Side-chain replacements in a minibinder against a VbhA domain protein

The target is an antitoxin VbhA domain-containing protein from Mesorhizobium, possibly one domain of it. The site is largely helical, with both nonpolar and charged side chains, and includes a short stretch of loop.

Target sequence: MMGKQLQQRYMRVTDEKSSFLRDVCKTLRREYGYPAGSEQAMGIANEILALFESGLTDEESLLDAYRRGKV

Starting 75-residue minibinder: MSLIELIKKLLSYNSGNRLLMFIESDDPENDIMILLTKKYEDGDRSIYEGYVRRGNREFRYLVIKEGDKITIRRL

Backbone model:
């Protein structure tokens, strides 16, 4: 048994995680009514990336944190 | 909008160490993800590795920003 999962401490965006982050960003973009490819959608993606790299790795935590900061 | 134009737009939007863009489509083979990771910075020159996914295909780019000049080269 190998402990290869310990490398996730860096919270890097990988191929597996890109679909996850895409779905989170799509949910938020649609929630706030921004067009795909808009500056506002790009803002969501970069804020979600920062939250992910800070340690929030599940969808509910990312959505909650983004929504809380949007107030 | 071409991929080169999207990369230029992303660089004009933010100057952080990691820049991310998603453009979702009804057809998943047309989804686009762009991730730029800054690898080097000295003076007004910044060098990024660009990771681009379109559907299930992946492409890598070298992106060099020198003041207002942007050079993009496929790896």
């Amino acid at each position: 048994m190998m402990g290869k999962q310990l490398q996730q401490r860096y919270m890097r965006v990988t191929d597996e995680k890109s679909s996850f982050l895409r779905d989170v960003c799509k949910t938020l973009r649609r929630e706030y009514g921004y067009p795909a490819g808009s500056e506002q959608a790009m803002g969501i993606a970069n804020e979600i990336l920062a939250l992910f790299e800070s340690g929030l790795t599940d969808e509910e935590s990312l959505l909650d944190a983004y929504r809380r900061g949007k107030v | 909008m071409s991929l080169i134009e999207l990369i230029k737009k992303l660089l004009s939007y933010n100057s952080g160490n990691r820049l991310l863009m998603f453009i979702e489509s009804d057809d998943p083979e047309n989804d686009i993800m762009i991730l730029l990771t800054k690898k080097y910075e000295d003076g007004d020159r910044s060098i990024y590795e660009g990771y681009v996914r379109r559907g299930n295909r992946e492409f890598r780019y070298l992106v060099i920003k020198e003041g207002d000049k942007i050079t993009i080269r496929r790896l």

All structures and outcomes here are computed, not measured by experiment. Each round makes replacements in the running best, which is initially the starting design.

Round 1 tests R18Y/L20N/M21Y/L35F. In the binder's first strand, Arg18 forms a salt bridge with target Glu53, Leu20 rests on target Ala45 and Leu49, and Met21 meets target Met42. Leu35, in the second strand, grazes target Leu49. Carrying these replacements, the binder is predicted to bind far worse than the running best. No reliable complex emerges. Lost charge pairing and nonpolar packing could both contribute.

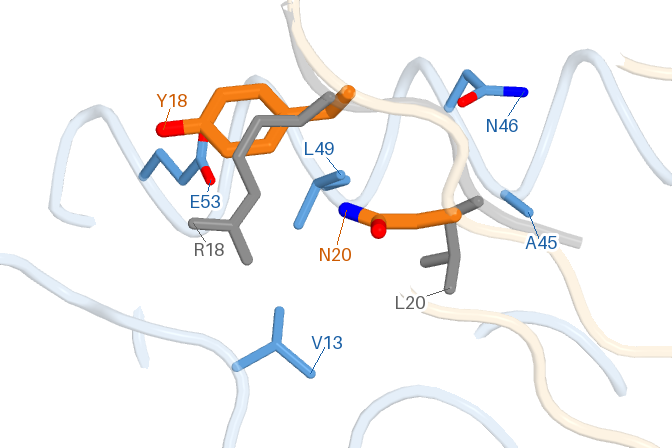
R18Y/L20N laid onto the earlier design's pose near target Ala45, Leu49 and Glu53, with old side chains gray, new ones orange and target residues blue. Here and below, any dashes link polar atoms that lie close in one sampled model; only those that persist from model to model count as bonds in the text.

Round 2 makes R18N alone, replacing the arginine paired with target Glu53. Modelling places it below the running best. Asn18 still hydrogen-bonds to that glutamate, but in this setting a neutral amide probably does not make up for the salt bridge.

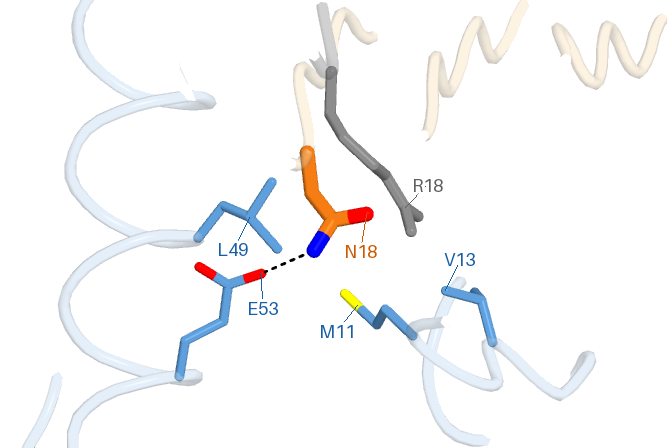
R18N with target Met11, Leu49 and Glu53.

Round 3 introduces E24D in a binder loop, where Glu24 lies against target Lys26 and forms a salt bridge with target Arg29. The variant is expected to bind far less avidly than the running best. It cannot be placed on the target with confidence. Aspartate keeps the charge but is one methylene shorter, which suggests that reach matters here.

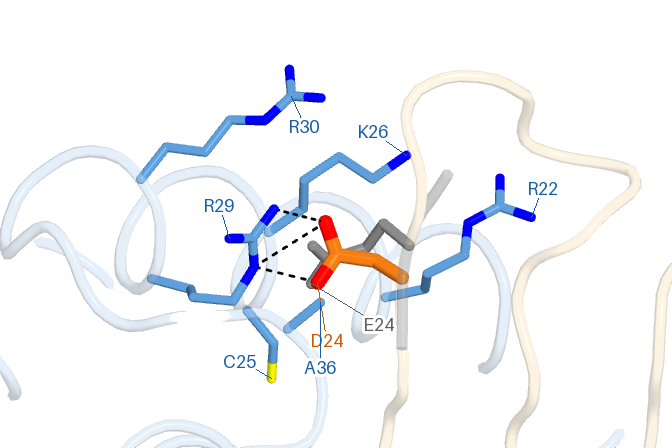
E24D with target Arg22, Lys26 and Arg29.

Round 4 tests K39T/R53K. Binder Lys39, in the second strand, has no stable target contact, while Arg53, in the third, makes a salt bridge to target Asp15 and hydrogen bonds to its backbone and to target Ser18. With this pair, the binder is predicted to bind better, and it becomes the running best. Lys53 keeps only the salt bridge, while Thr39 makes backbone hydrogen bonds with target Gln5 and Leu6. Binder Thr37 also gains packing against target Tyr10, and binder Asn14 a hydrogen bond to target Asn46. Engaging the target's N-terminal segment may explain the gain, although neither replacement is isolated.

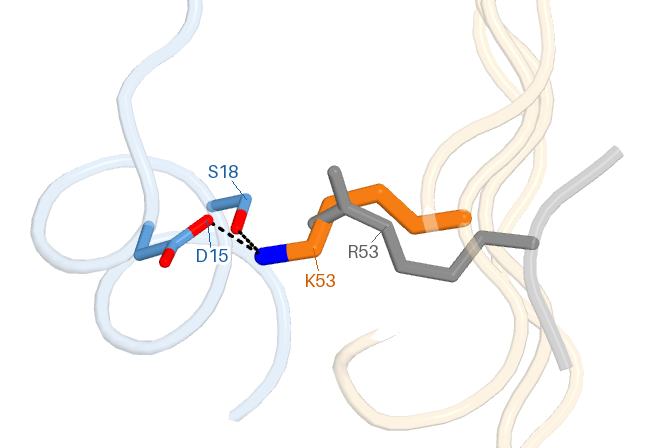
R53K with target Asp15 and Ser18.

Round 5 combines N17D/E24D/M33G/K53R. The binder's loop residue Asn17 brushes the target's N-terminal segment, and second-strand Met33 contacts target Val13. Binder Glu24 and Lys53 pair with target Arg29 and Asp15, respectively. Computation puts the combination far below the running best. No dependable binding mode results. E24D, already damaging alone, may be enough, and glycine could also loosen the strand.

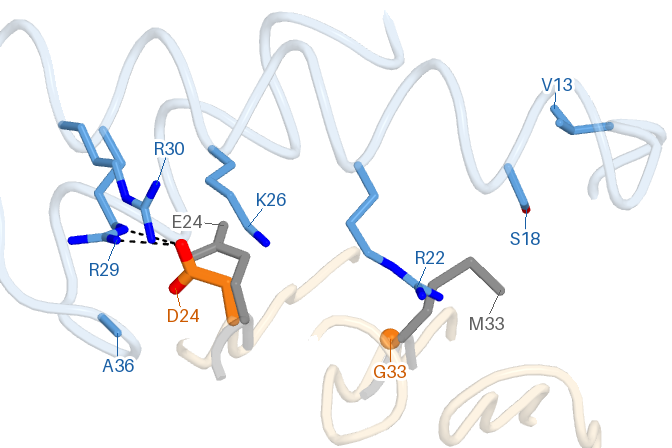
E24D/M33G with target Val13, Lys26 and Arg29.

Round 6 returns to R18N. Besides pairing with Glu53 of the target, binder Arg18 now lies against its Tyr10 and hydrogen-bonds to its Met11 backbone. The variant is expected to bind much less avidly than the running best. Its placement is uncertain. The penalty exceeds that of round 2, perhaps because the arginine now does more.

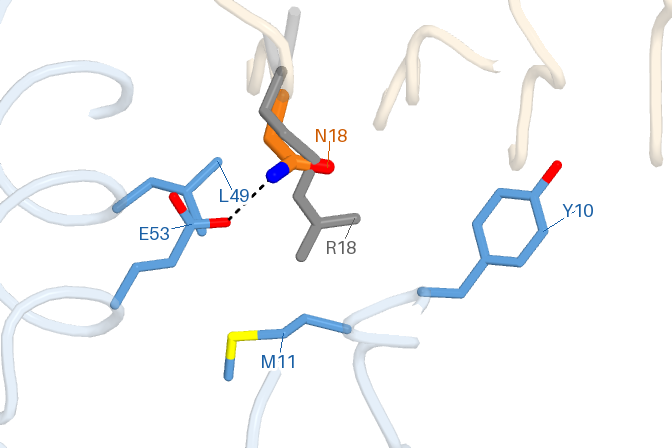
R18N with target Tyr10, Met11 and Glu53.

Round 7 tests F22L/T37W. Binder Phe22, in the first strand, nestles against target Leu21, Arg22 and Cys25, and binder Thr37 against target Tyr10. Carrying both replacements, the binder is predicted to bind far worse than the running best. No convincing complex forms. Leucine may underfill the space left by the ring, or tryptophan may crowd its neighbours.

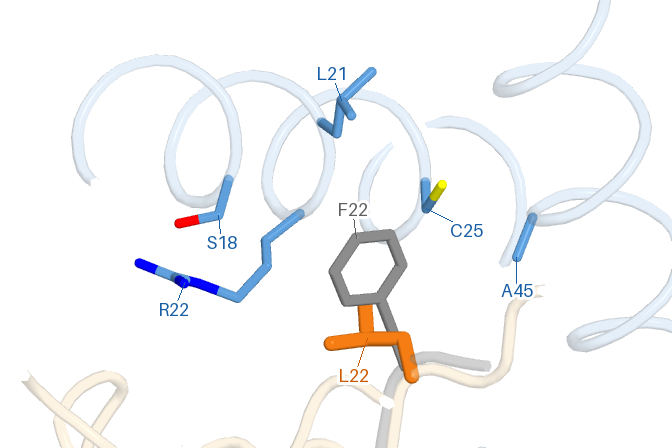
F22L with target Leu21, Arg22 and Cys25.

Round 8 makes L20R. Binder Leu20 covers target Ala45 and Leu49, and its backbone hydrogen-bonds to target Asn46. Modelling places the variant far below the running best. It finds no reliable position, plausibly because a long, charged side chain is costly to bury against this nonpolar patch.

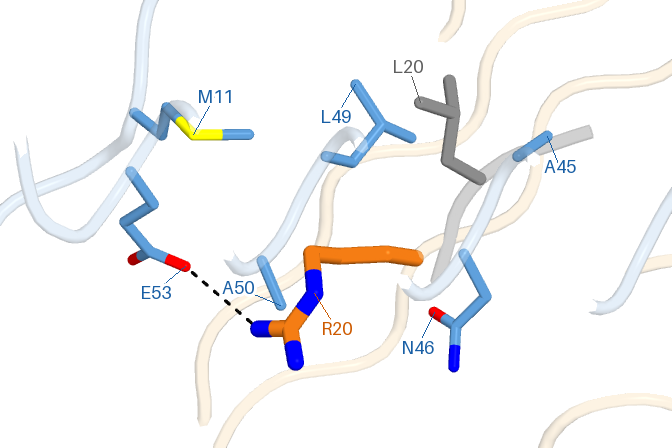
L20R with target Ala45, Asn46 and Leu49.

Round 9 introduces E58D in the binder's fourth strand, where Glu58 sits near the similarly charged target Asp15. The variant is expected to bind about as well as the running best and is not kept. Asp58 has no persistent target contact, so any repulsion relieved by shortening the side chain seems minor.

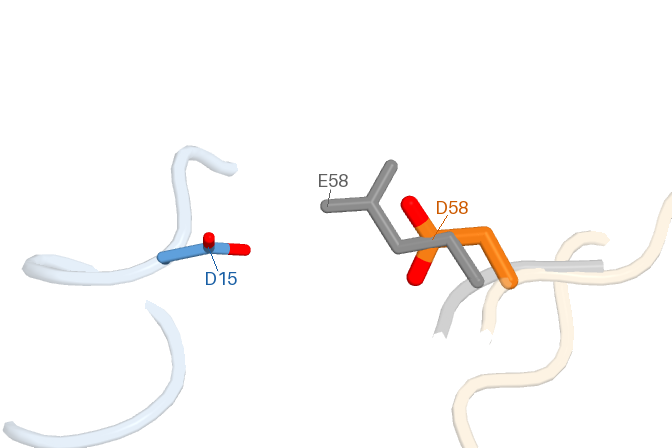
E58D with target Asp15.

Round 10 combines F22Y/Y40F/E41L/Y51L. Binder Phe22 contacts target Leu21, Arg22 and Cys25. In the binder's second strand, Tyr40 lies on target Gly3 and Lys4, and Glu41 pairs backbones with that lysine; third-strand Tyr51 grazes target Val13. With these replacements, predicted binding is far worse than for the running best. Tyr22 retains only target Arg22, and the other new residues make no lasting contact. The added hydroxyl may suit the nonpolar patch poorly, but the lost N-terminal contacts could also matter.

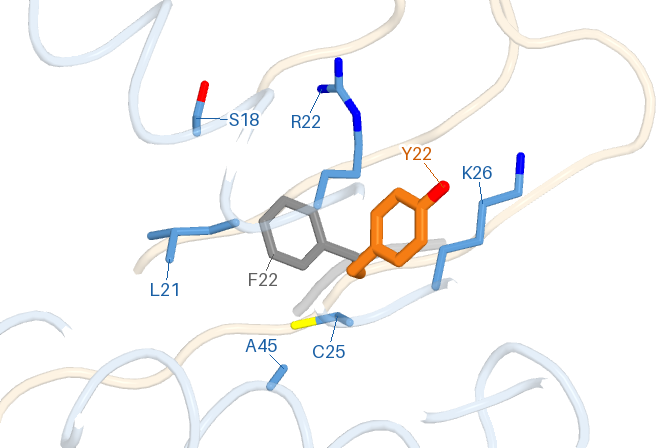
F22Y with target Leu21, Arg22 and Cys25.

Round 11 tests K9W/Y40N. Lys9, in the binder's helix, hydrogen-bonds to the backbone of target Gly37 and leans on target Met42, while binder Tyr40 meets target Gly3 and Lys4. Computation ranks the pair far below the running best. No trustworthy arrangement emerges. An indole may fit badly beside the target loop, and asparagine offers less packing surface than tyrosine.

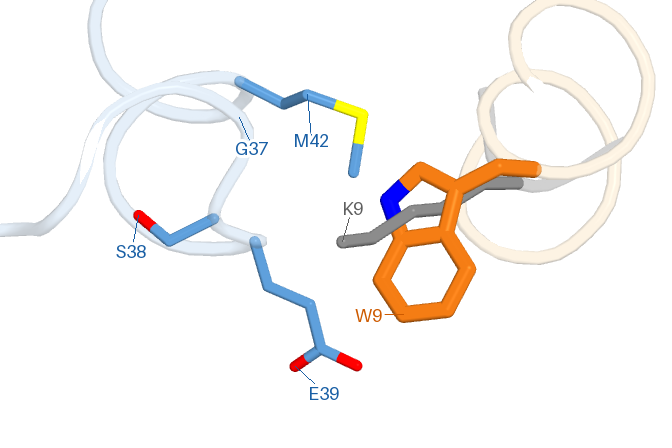
K9W laid onto the earlier design's pose near target Gly37, Glu39 and Met42.

Round 12 makes K9Q/E24Q, changing the lysine that touches target Gly37 and Met42 and the glutamate beside target Lys26 and Arg29. The variant is expected to bind far less avidly than the running best. Its position is unresolved. Glutamine has the reach of glutamate without the charge, so losing the salt bridge to target Arg29 is a plausible cause, though K9Q may contribute.

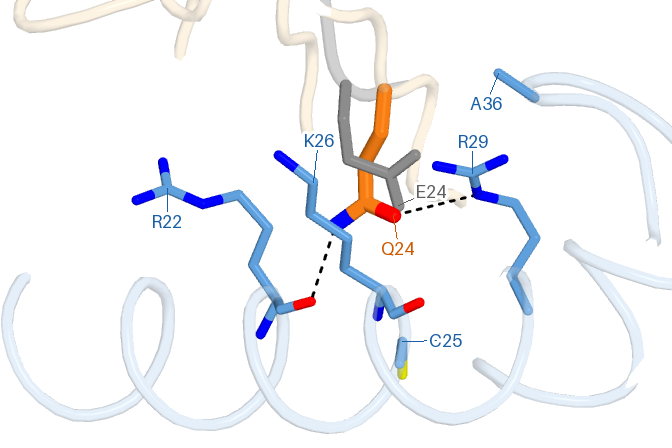
E24Q with target Arg22, Lys26 and Arg29.

Round 13 tests M21T/D31E. Binder Met21 touches target Met42, and Asp31, in a binder loop, forms a salt bridge with target Arg22. Carrying this pair, the binder is predicted to bind worse than the running best. Both contacts survive, but binder Lys9 loses its hydrogen bond to target Gly37, and binder Arg18 its packing against target Tyr10. The altered side-chain lengths may disturb the wider fit.

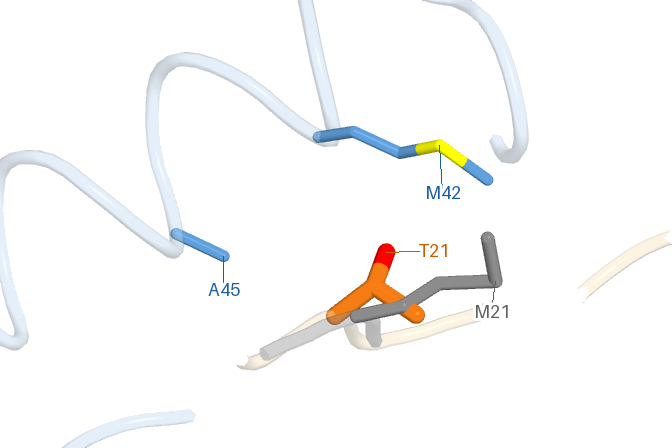
M21T with target Met42 and Ala45.

Round 14 introduces G16A at a binder loop position with no stable target contact. Modelling places it above the running best, which it replaces. Ala16 makes no stable contact either. Binder Tyr13 trades target Glu39 for target Gly43 and Asn46, while binder Asn14 loses its hydrogen bond to the latter. Alanine may restrain the loop, but direct contacts do not explain the gain.

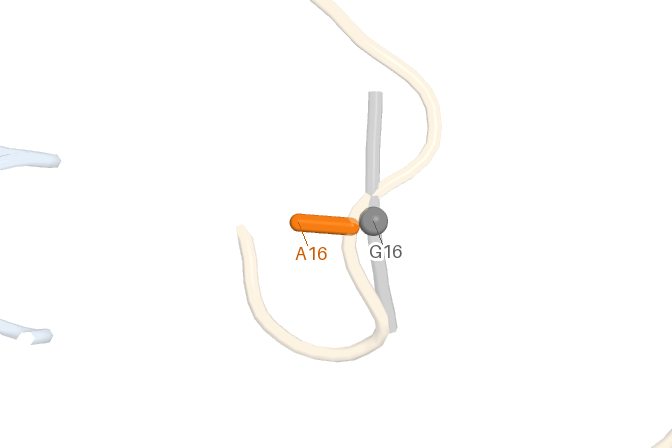
G16A, with no target residue close enough to be drawn.

Round 15 makes I23Y in the binder's first strand, where Ile23 rests against Gly37 of the target loop. The variant is expected to bind less avidly than the running best. Tyr23 keeps that contact, and binder Glu24 gains one with target Ala36, so the contacts leave the decline unexplained.

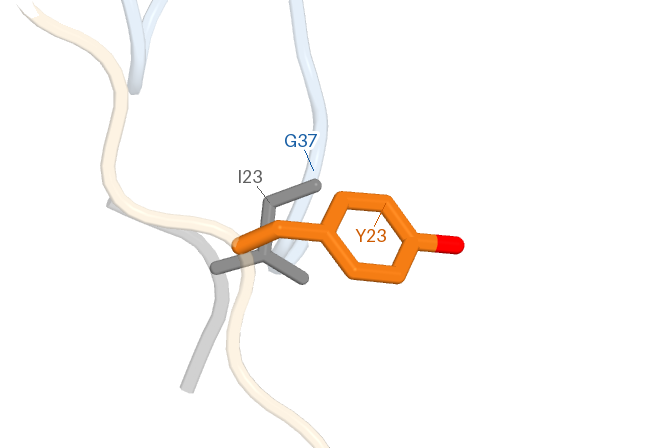
I23Y with target Gly37.

Round 16 combines N14S/R18N/Y51L/R54I. Binder Asn14, in a loop, and Arg54, in the third strand, have no steady partners on the target. Binder Arg18 engages target Tyr10, Met11 and Glu53, and binder Tyr51 skims target Asp15. With these replacements, the binder is predicted to bind better and becomes the running best. It shifts on the target, with Leu51 against target Met11 and Asp15, and Asn18 touching target Tyr10 and hydrogen-bonding to target Glu53. Ser14 and Ile54 remain unpartnered. Binder Leu35 also reaches target Met11, while target Arg22 exchanges its salt bridge to binder Asp31 for one to Glu24 and a hydrogen bond to the Ile32 backbone. New packing around the methionine may offset the loss of Arg18, but no single replacement can be credited.

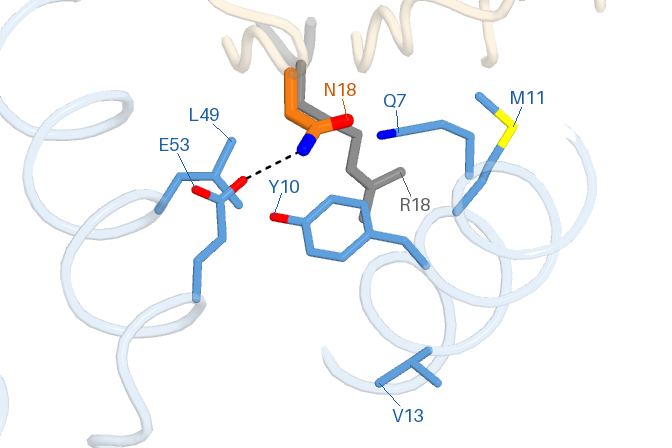
R18N with target Tyr10, Met11 and Glu53.

Round 17 makes K53W, replacing the lysine paired with target Asp15. Computation puts it far below the running best. Trp53 lies against target Val13 and Ser18, and the binder moves, parting its Leu10 from target Met42 and its Phe22 from target Leu21. The bulky, neutral ring appears to cost both the salt bridge and packing elsewhere.

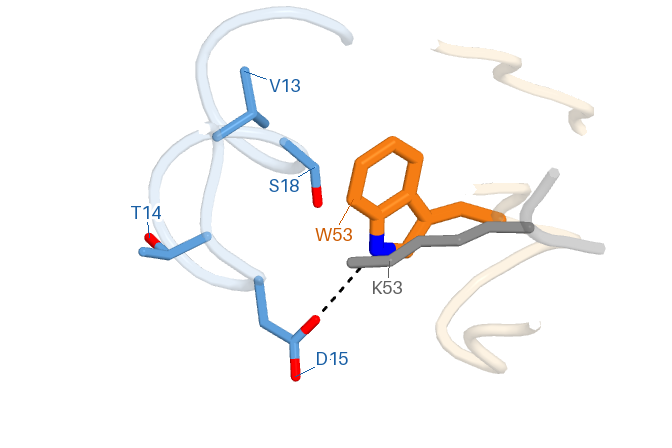
K53W with target Val13, Asp15 and Ser18.

Round 18 tests L19F/L51K. Leu19, in the binder's first strand, lightly touches target Asn46 and Leu49, while binder Leu51 contacts target Met11 and Asp15. The variant is expected to bind far less avidly than the running best. Phe19 remains peripheral. Lys51 gains a salt bridge with target Asp15 but leaves Met11, and binder Lys9, Ile23 and Glu24 lose contacts. Nonpolar packing may be worth more here than another charge pair, although L19F could share responsibility.

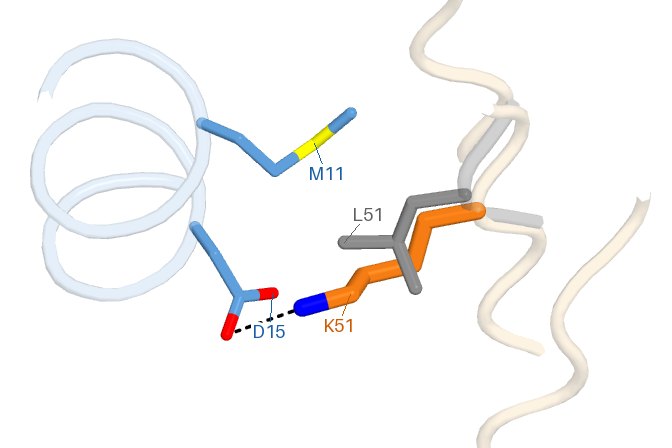
L51K with target Met11 and Asp15.

Round 19 introduces E49D in the binder's third strand, where Glu49 touches target Met11. Carrying it, the binder is predicted to bind like the running best, which stays unchanged. Asp49 keeps the contact, suggesting that the extra methylene matters little.

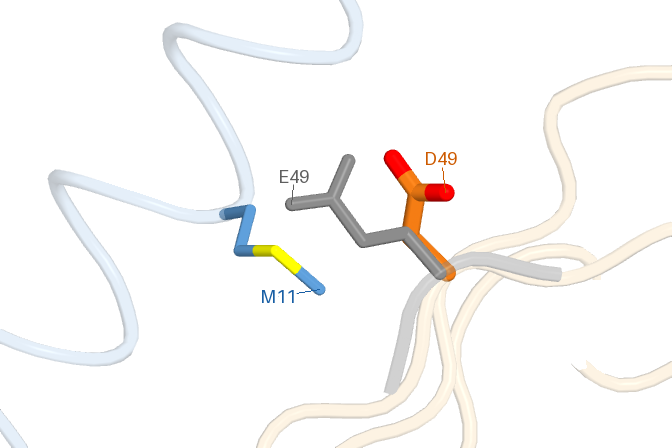
E49D with target Met11.

The best design overall is that of round 16, which carries N14S/G16A/R18N/K39T/Y51L/R53K/R54I and is predicted to bind far better than the start, with a confidently modelled interface.

Final sequence: MSLIELIKKLLSYSSANNLLMFIESDDPENDIMILLTKTYEDGDRSIYEGLVKIGNREFRYLVIKEGDKITIRRL

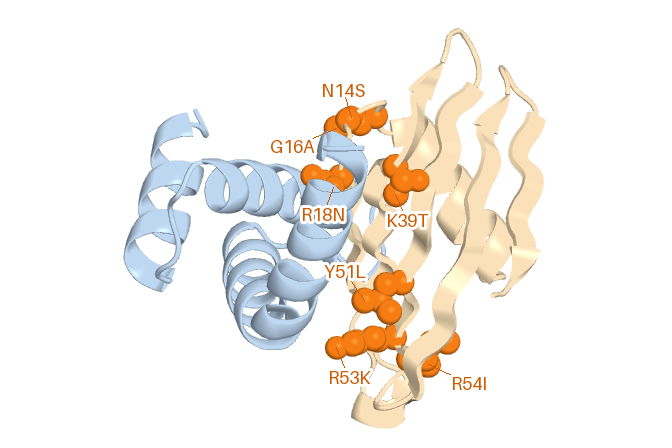
The final complex, with the target pale blue, the binder pale orange and side chains that differ from the start as orange spheres.

The predictions favor a binder with a nonpolar centre: Leu20 against target Ala45 and Leu49, Phe22 against target Leu21 and Cys25, and binder Lys9, Leu10, Tyr13 and Met21 packed around target Met42. Binder Leu35 and Leu51 extend this surface over target Met11. At the edges, they favor a full-length acidic side chain at binder position 24 for target Arg22 and Arg29, and a basic one at 53 for target Asp15. Binder position 18 needs a polar partner for target Glu53, with asparagine favored only alongside the other replacements of round 16, and alanine is preferred to glycine at 16. The predictions argue against charge at binder position 20, a shorter acid at 24, tyrosine at 23 and tryptophan at 53. Less certainly, because the replacements came in combination, they disfavor changing Phe22, neutralizing Glu24 or placing lysine at 51.